# Fitting a nanobody to a copper-binding protein

This site on a copper-binding protein from an Acidobacteriota bacterium mixes oily methionines and prolines with charged glutamates. A binder must cover nonpolar surface without stranding those charges away from water.

Target sequence: MGPPGYPPPVMNQPYPATGIVVLINRQEGWIEINHDEIKGLMPAMQMEFWVKDKALLDNAKAGDRVDFTIIETPKGEYLTELRRATSNSPSP

Starting nanobody: DVQLQASGGGSVQAGGSLRLSCVASQNLDIFKNFGWYRQVPGSQRERVALIHGTFIKYAGSVEGRFTISRDNAKNSIYLQMNNLKPEDSAVYYCRALGSGDYWGQGTQVTVSS

Computed backbone of the complex, before any changes:
Amino acid sequence: MGPPGYPPPVMNQPYPATGIVVLINRQEGWIEINHDEIKGLMPAMQMEFWVKDKALLDNAKAGDRVDFTIIETPKGEYLTELRRATSNSPSP
Amino acid sequence: DVQLQASGGGSVQAGGSLRLSCVASQNLDIFKNFGWYRQVPGSQRERVALIHGTFIKYAGSVEGRFTISRDNAKNSIYLQMNNLKPEDSAVYYCRALGSGDYWGQGTQVTVSS
Repeated sequence: MGPPGYPPPVMNQPYPATGIVVLINRQEGWIEINHDEIKGLMPAMQMEFWVKDKALLDNAKAGDRVDFTIIETPKGEYLTELRRATSNSPSP
Repeated sequence: DVQLQASGGGSVQAGGSLRLSCVASQNLDIFKNFGWYRQVPGSQRERVALIHGTFIKYAGSVEGRFTISRDNAKNSIYLQMNNLKPEDSAVYYCRALGSGDYWGQGTQVTVSS
């Protein structure tokens, strides 16, 4: 049995994600996150995400644990929602 | 001290192929992931390919046309680019991420119609 894989991404579908912010580049409009597994998309890793709106980057800083949403596009993954996990995360 | 040297760019006609190379000054096993990026002046940098262990992901715009690979014996990461289009014209950068974040100097790809 070969190594596990991930299915092809579904374009324009939101993928919820979590992780710890590593670096923010507000001038260029991207954020680097050491993220947990994004189910159905990719394993846990550190990578950068471009933001749809640079104002989202005002809501976090390096070292913060964040909840975020990405959308797959032909040009890559764009982060469309970002919030700091400042207290206990509710359990569903 | 890690250095990445990118090469293999050039000018080709649409439909042609190029193979980019990125040679690291260190063994590839010290890094967590590798990528190829491209940028046209005045535009946002785009990640075109990523390799993390056995996981490989491509940008949708290059899926089926580009292939990232590695050769540990040569400390090298490659990007095979087939069926090139004018919109693929850019400076291409390799990246290696480990304890540090390292970028190659770039290699120009120009695709004429």

All structures and outcomes here are computed, not measured. Numbering is sequential along each chain, with no antibody scheme. Each mutant is compared with the current lead, initially the starting nanobody, and replacements are always in the binder.

## I56W and A59V

Q: What do I56W and A59V do to binding?

A: They enhance predicted binding and are carried forward. In CDR2, I56 has no steady partner, whereas W56 lies against target P3 and P4. Framework A59 grazes target P74, while V59 rests on target K75. Aromatic rings suit prolines, but either replacement could supply the gain.

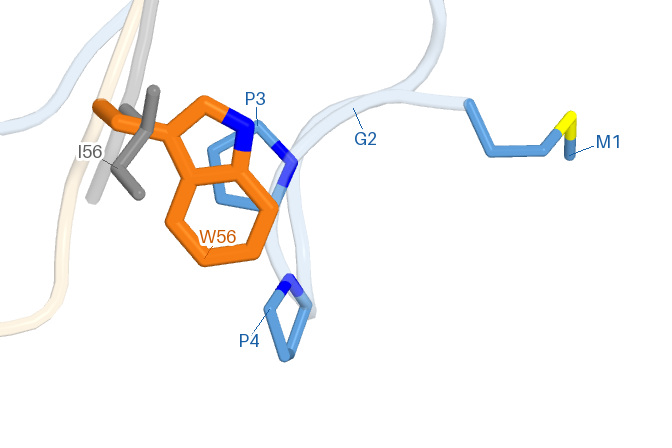
I56W near target M1, G2, P3 and P4, with the old side chain gray, the new one orange and target residues blue. Here and below, any dashes link polar atoms that lie close in one sampled model; a bond that most other predictions lack is treated as absent in the text.

## K32A and R95Q

Q: Do K32A and R95Q make the nanobody bind better?

A: No, predicted binding is far worse. In CDR3, R95 forms salt bridges with target E32 and E48; neutral Q95 only hydrogen-bonds to E48. Binder R47 also loses its bridge to that glutamate. Weaker charge pairing may contribute, but K32A cannot be cleared, although neither residue there makes steady contact.

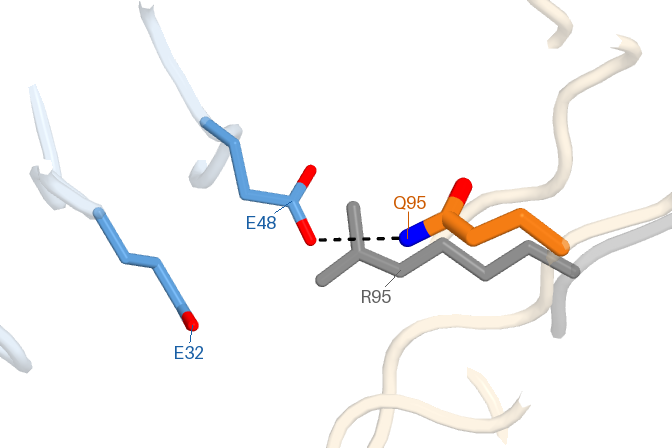
R95Q beside target E32 and E48.

## L50A and V59M

Q: Do L50A and V59M damage binding?

A: They do; modelled binding suffers badly. In the current lead, L50 meets target M45 and V59 meets target K75. The mutant cannot be placed reliably, so its contacts are unknown. Alanine may leave a hollow, or methionine may crowd the target loop.

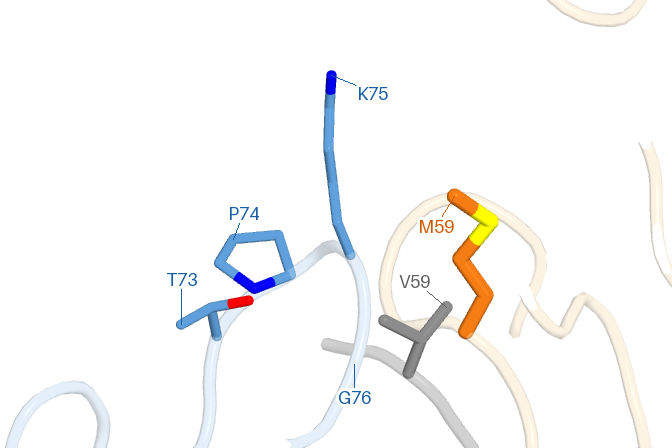
V59M beside target T73, P74, K75 and G76.

## H52Y and K57N

Q: How do H52Y and K57N affect binding?

A: They sharply impair predicted binding. Y52 keeps histidine's contact with target M45. K57 lies along target L41 and M42 and pairs with E72 and E77, whereas short, neutral N57 only brushes M42 and E77. The pose shifts, plausibly because lysine's reach and charge are missing.

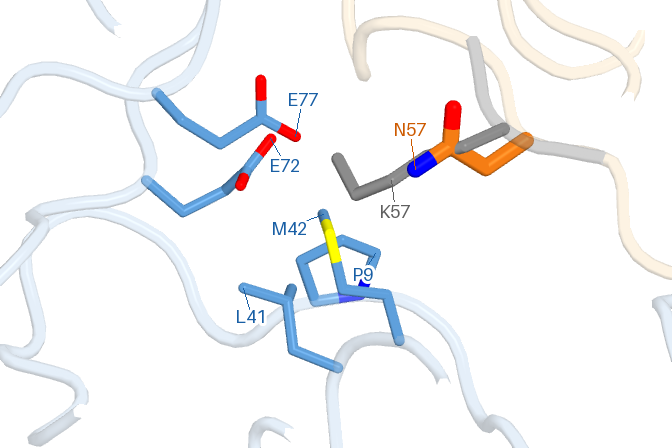
K57N among target P9, L41, M42, E72 and E77.

## F55W and K57A

Q: Is binding better with F55W and K57A?

A: No, it is predicted to be much worse. W55 covers the same target residues as F55: P3, Y6, M42, P43 and M45. A57 loses lysine's contacts, and binder S61 loses its backbone-to-backbone hydrogen bond with target P74. Suspicion again falls on removing K57, though that change is never tested alone.

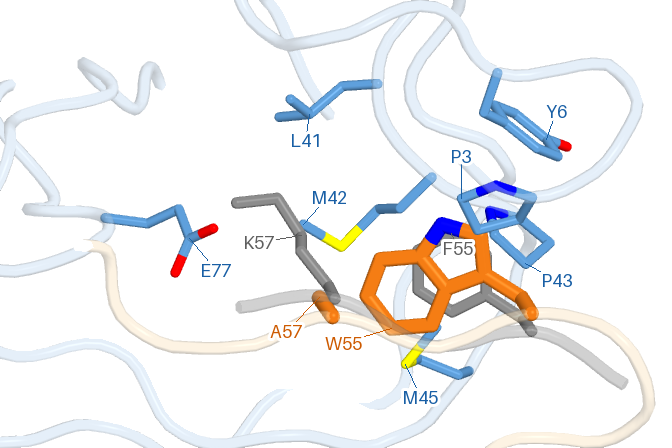
F55W and K57A with target P3, Y6, L41, M42, P43, M45 and E77.

## W56T and V59A

Q: Do W56T and V59A harm binding?

A: Yes, computed binding suffers. T56 gives up tryptophan's contact with target P3 and P4. Where V59 sits against target K75, A59 merely skims the loop. Both smaller side chains probably cover too little surface.

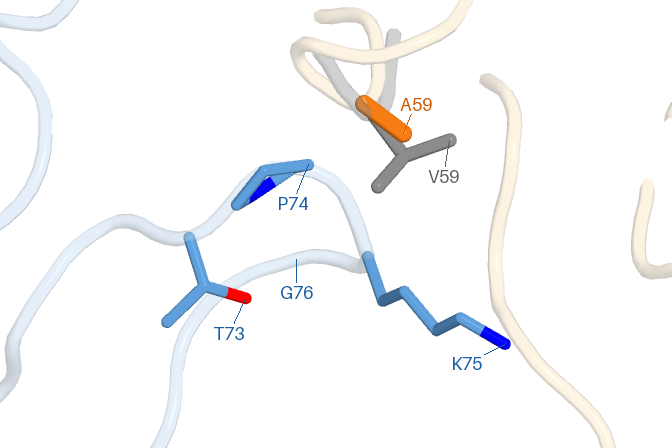
V59A beside target T73, P74, K75 and G76.

## H52K and L97G

Q: What happens to binding with H52K and L97G?

A: It is predicted to weaken. K52 retains contact with target M45 and adds a hydrogen bond to the target's A44 backbone. G97, however, loses leucine's contact with target Q46. That loss, or glycine's flexibility in CDR3, may outweigh the new bond.

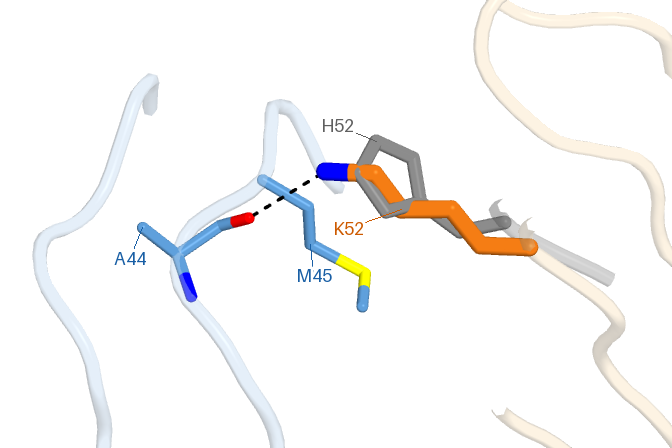
H52K beside target A44 and M45.

## L50D and L97Y

Q: Do L50D and L97Y strengthen binding?

A: No, predicted binding falls steeply. The leucines touch target M45 and Q46 respectively, but the mutant has no dependable pose. Burying aspartate's charge against methionine would probably be costly; tyrosine's bulk may also matter.

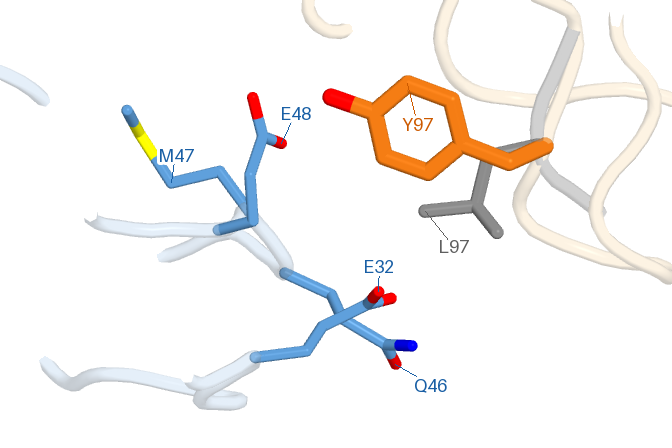
L97Y laid onto the earlier design's pose, near target E32, Q46, M47 and E48.

## W56L and L97V

Q: Does binding suffer with W56L and L97V?

A: It does, according to the prediction. V97 still touches target Q46, but L56 loses target P3 and P4. Neighbouring binder contacts go too, including F55 with target P3 and K57 with target L41. Tryptophan's broad ring may help seat this stretch of CDR2.

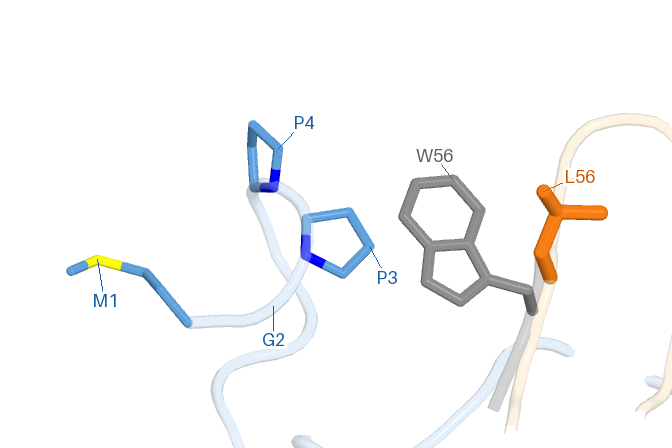
W56L near target M1, G2, P3 and P4.

## N33Q and L50M

Q: What effect do N33Q and L50M have on binding?

A: They impair modelled binding. Q33 preserves the hydrogen bond to the target's Q46 backbone, and M50 stays against target M45. Yet binder W56 loses target P4, and binder K57 loses target L41. The longer side chains may disturb the surrounding fit.

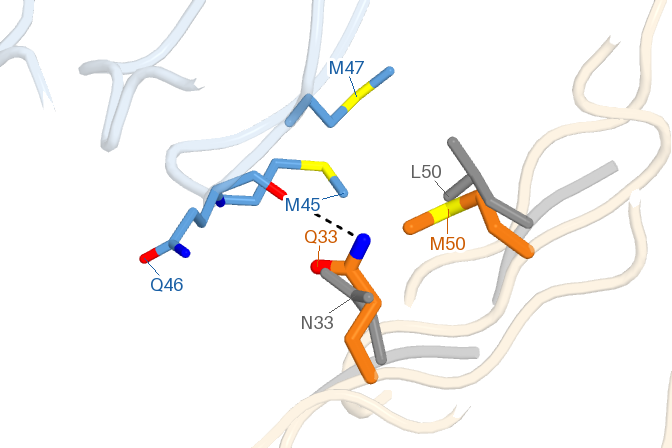
N33Q and L50M beside target M45, Q46 and M47.

## K32G and L97D

Q: Do K32G and L97D improve binding?

A: No, the mutant is expected to bind worse. Binder position 32 has no steady contact before or after. D97 trades leucine's contact with target Q46 for a negative charge near target E32, suggesting repulsion, though glycine could also loosen CDR1.

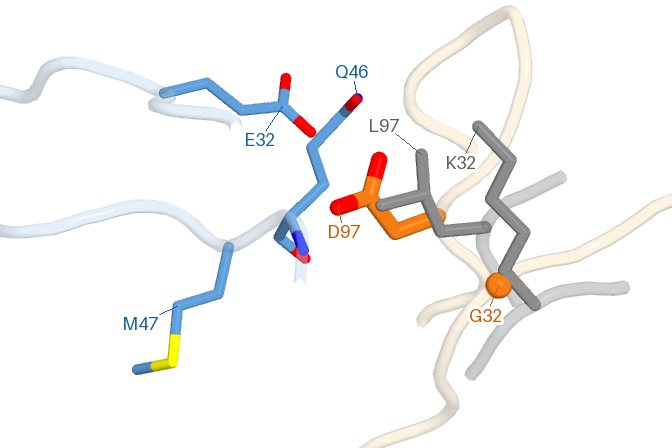
L97D and K32G with target E32, Q46 and M47.

## N33F and D101Y

Q: Do N33F and D101Y weaken binding?

A: They don't; predicted binding stays about the same, and the current lead stands. F33 exchanges the bond to target Q46 for contact with target M45. Y101 removes a negative charge near target E32 and meets target L23. Losses elsewhere, including binder W56's contact with target P4, may offset these gains.

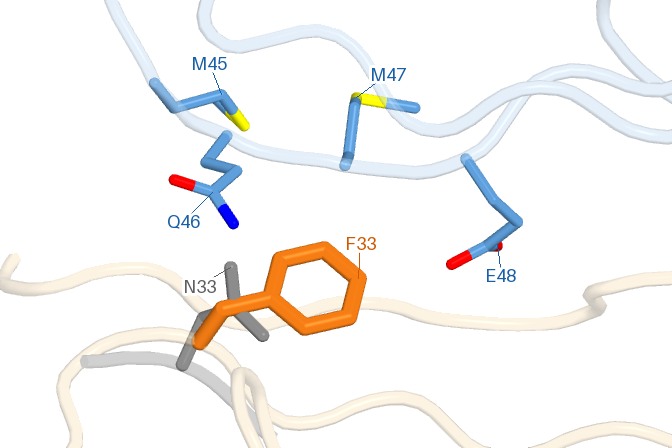
N33F beside target M45, Q46, M47 and E48.

## H52I and V59Y

Q: How does binding respond to H52I and V59Y?

A: Computed binding declines. I52 still meets target M45, while Y59 trades target K75 for G76 and E77, hydrogen-bonding to the latter. Binder N33, K57 and S61 lose interactions with target Q46, L41 and P74 respectively, so the new contacts may come at the wider interface's expense.

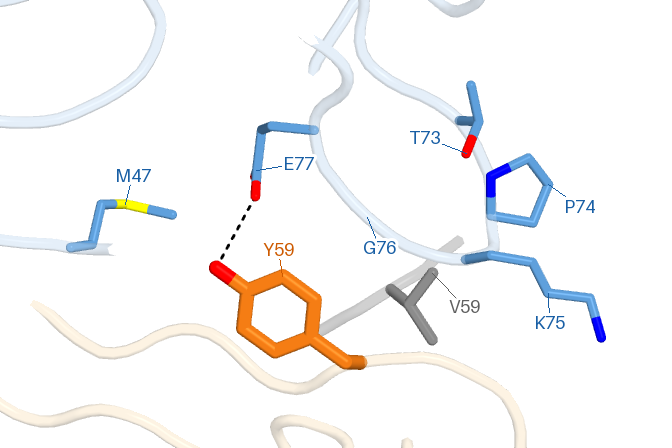
V59Y with target M47 and T73 through E77.

## T54D and S99T

Q: Does the nanobody bind better with T54D and S99T?

A: Yes, predicted binding goes up, and this mutant becomes the current lead. D54, like T54, only grazes target P3, and neither S99 nor T99 has a steady partner. The contacts do not explain the gain.

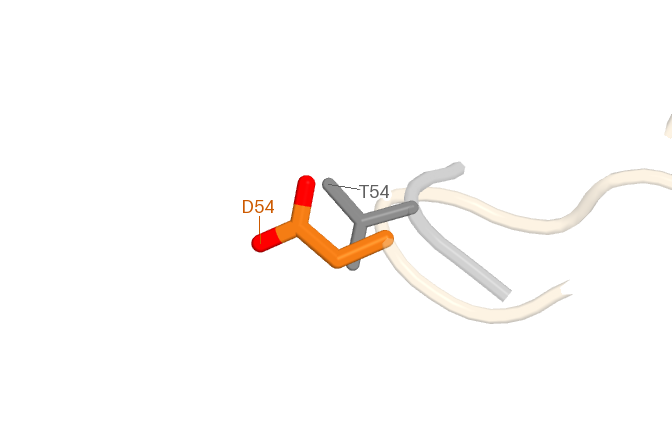
T54D, with no target residue close enough to be drawn.

## L50N and F55Y

Q: Do L50N and F55Y hurt binding?

A: They do; predicted binding suffers severely. In the current lead, L50 rests on target M45 and M47, and F55 covers the neighbouring nonpolar patch. No trustworthy pose emerges for the mutant. Both replacements add polarity, which probably suits this oily surface poorly.

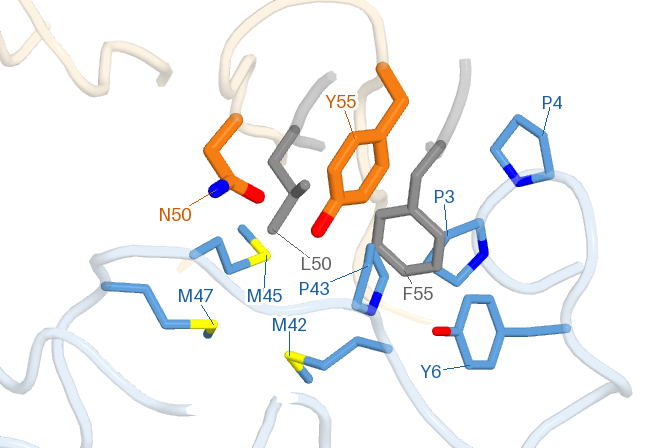
F55Y and L50N among target P3, P4, Y6, M42, P43, M45 and M47.

## N33S and R95H

Q: What do N33S and R95H do to binding?

A: They enhance predicted binding, and both are kept. N33's hydrogen bond to target Q46 and R95's salt bridges to target E32 and E48 vanish, and neither new residue makes steady contact. These contacts leave the gain unexplained. The bridges appear dispensable here, so their loss alone is an incomplete account of the K32A and R95Q mutant.

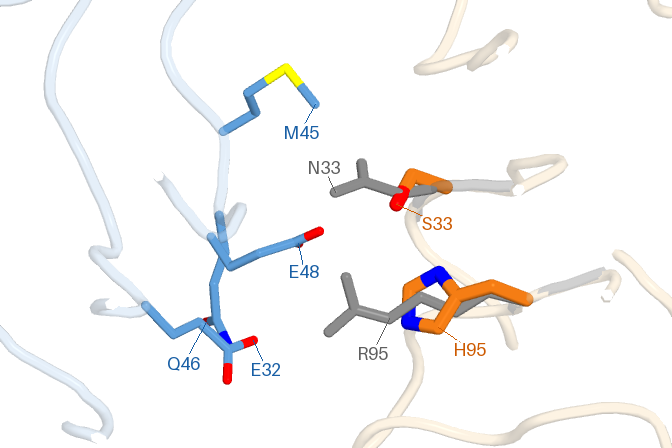
R95H and N33S with target E32, M45, Q46 and E48.

## The final design and the target's preferences

The best design carries N33S, T54D, I56W, A59V, R95H and S99T. It is predicted to bind far better than the start, with a confidently modelled interface.

Final sequence: DVQLQASGGGSVQAGGSLRLSCVASQNLDIFKSFGWYRQVPGSQRERVALIHGDFWKYVGSVEGRFTISRDNAKNSIYLQMNNLKPEDSAVYYCHALGTGDYWGQGTQVTVSS

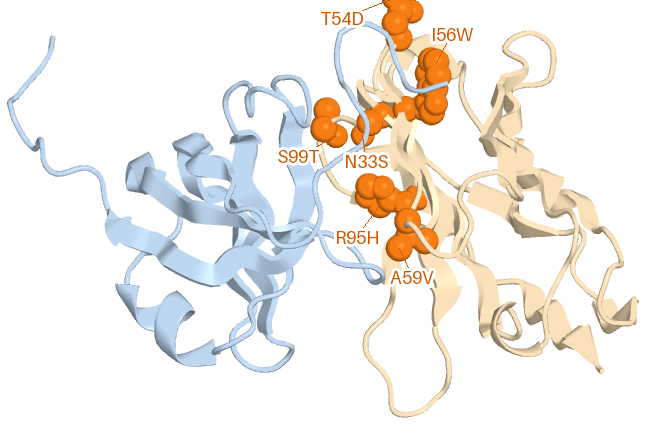
The final complex, with the target pale blue, the binder pale orange and side chains that differ from the start as orange spheres.

Because replacements come in pairs, preferences at single positions are inferences. The predictions favor a largely nonpolar CDR2 face: L50 and H52 against target M45, aromatic F55 across the methionine and proline patch, and broad W56 over the target's N-terminal prolines. Long, positive K57 reaches target E72 and E77.

Around this core, they favor compact V59 against target K75 and nonpolar L97 against target Q46. Framework Y37 and R47 engage target E48, and framework Q44 and R45 meet target W50, though none of these is varied. Binder positions 33 and 95 do well as serine and histidine together, without steady contacts.

The predictions argue against small or polar residues at binder position 50, removing K57, shrinking W56, and placing glycine or aspartate at 97. They tend to favor preserving the CDR2 fit over adding an isolated hydrogen bond.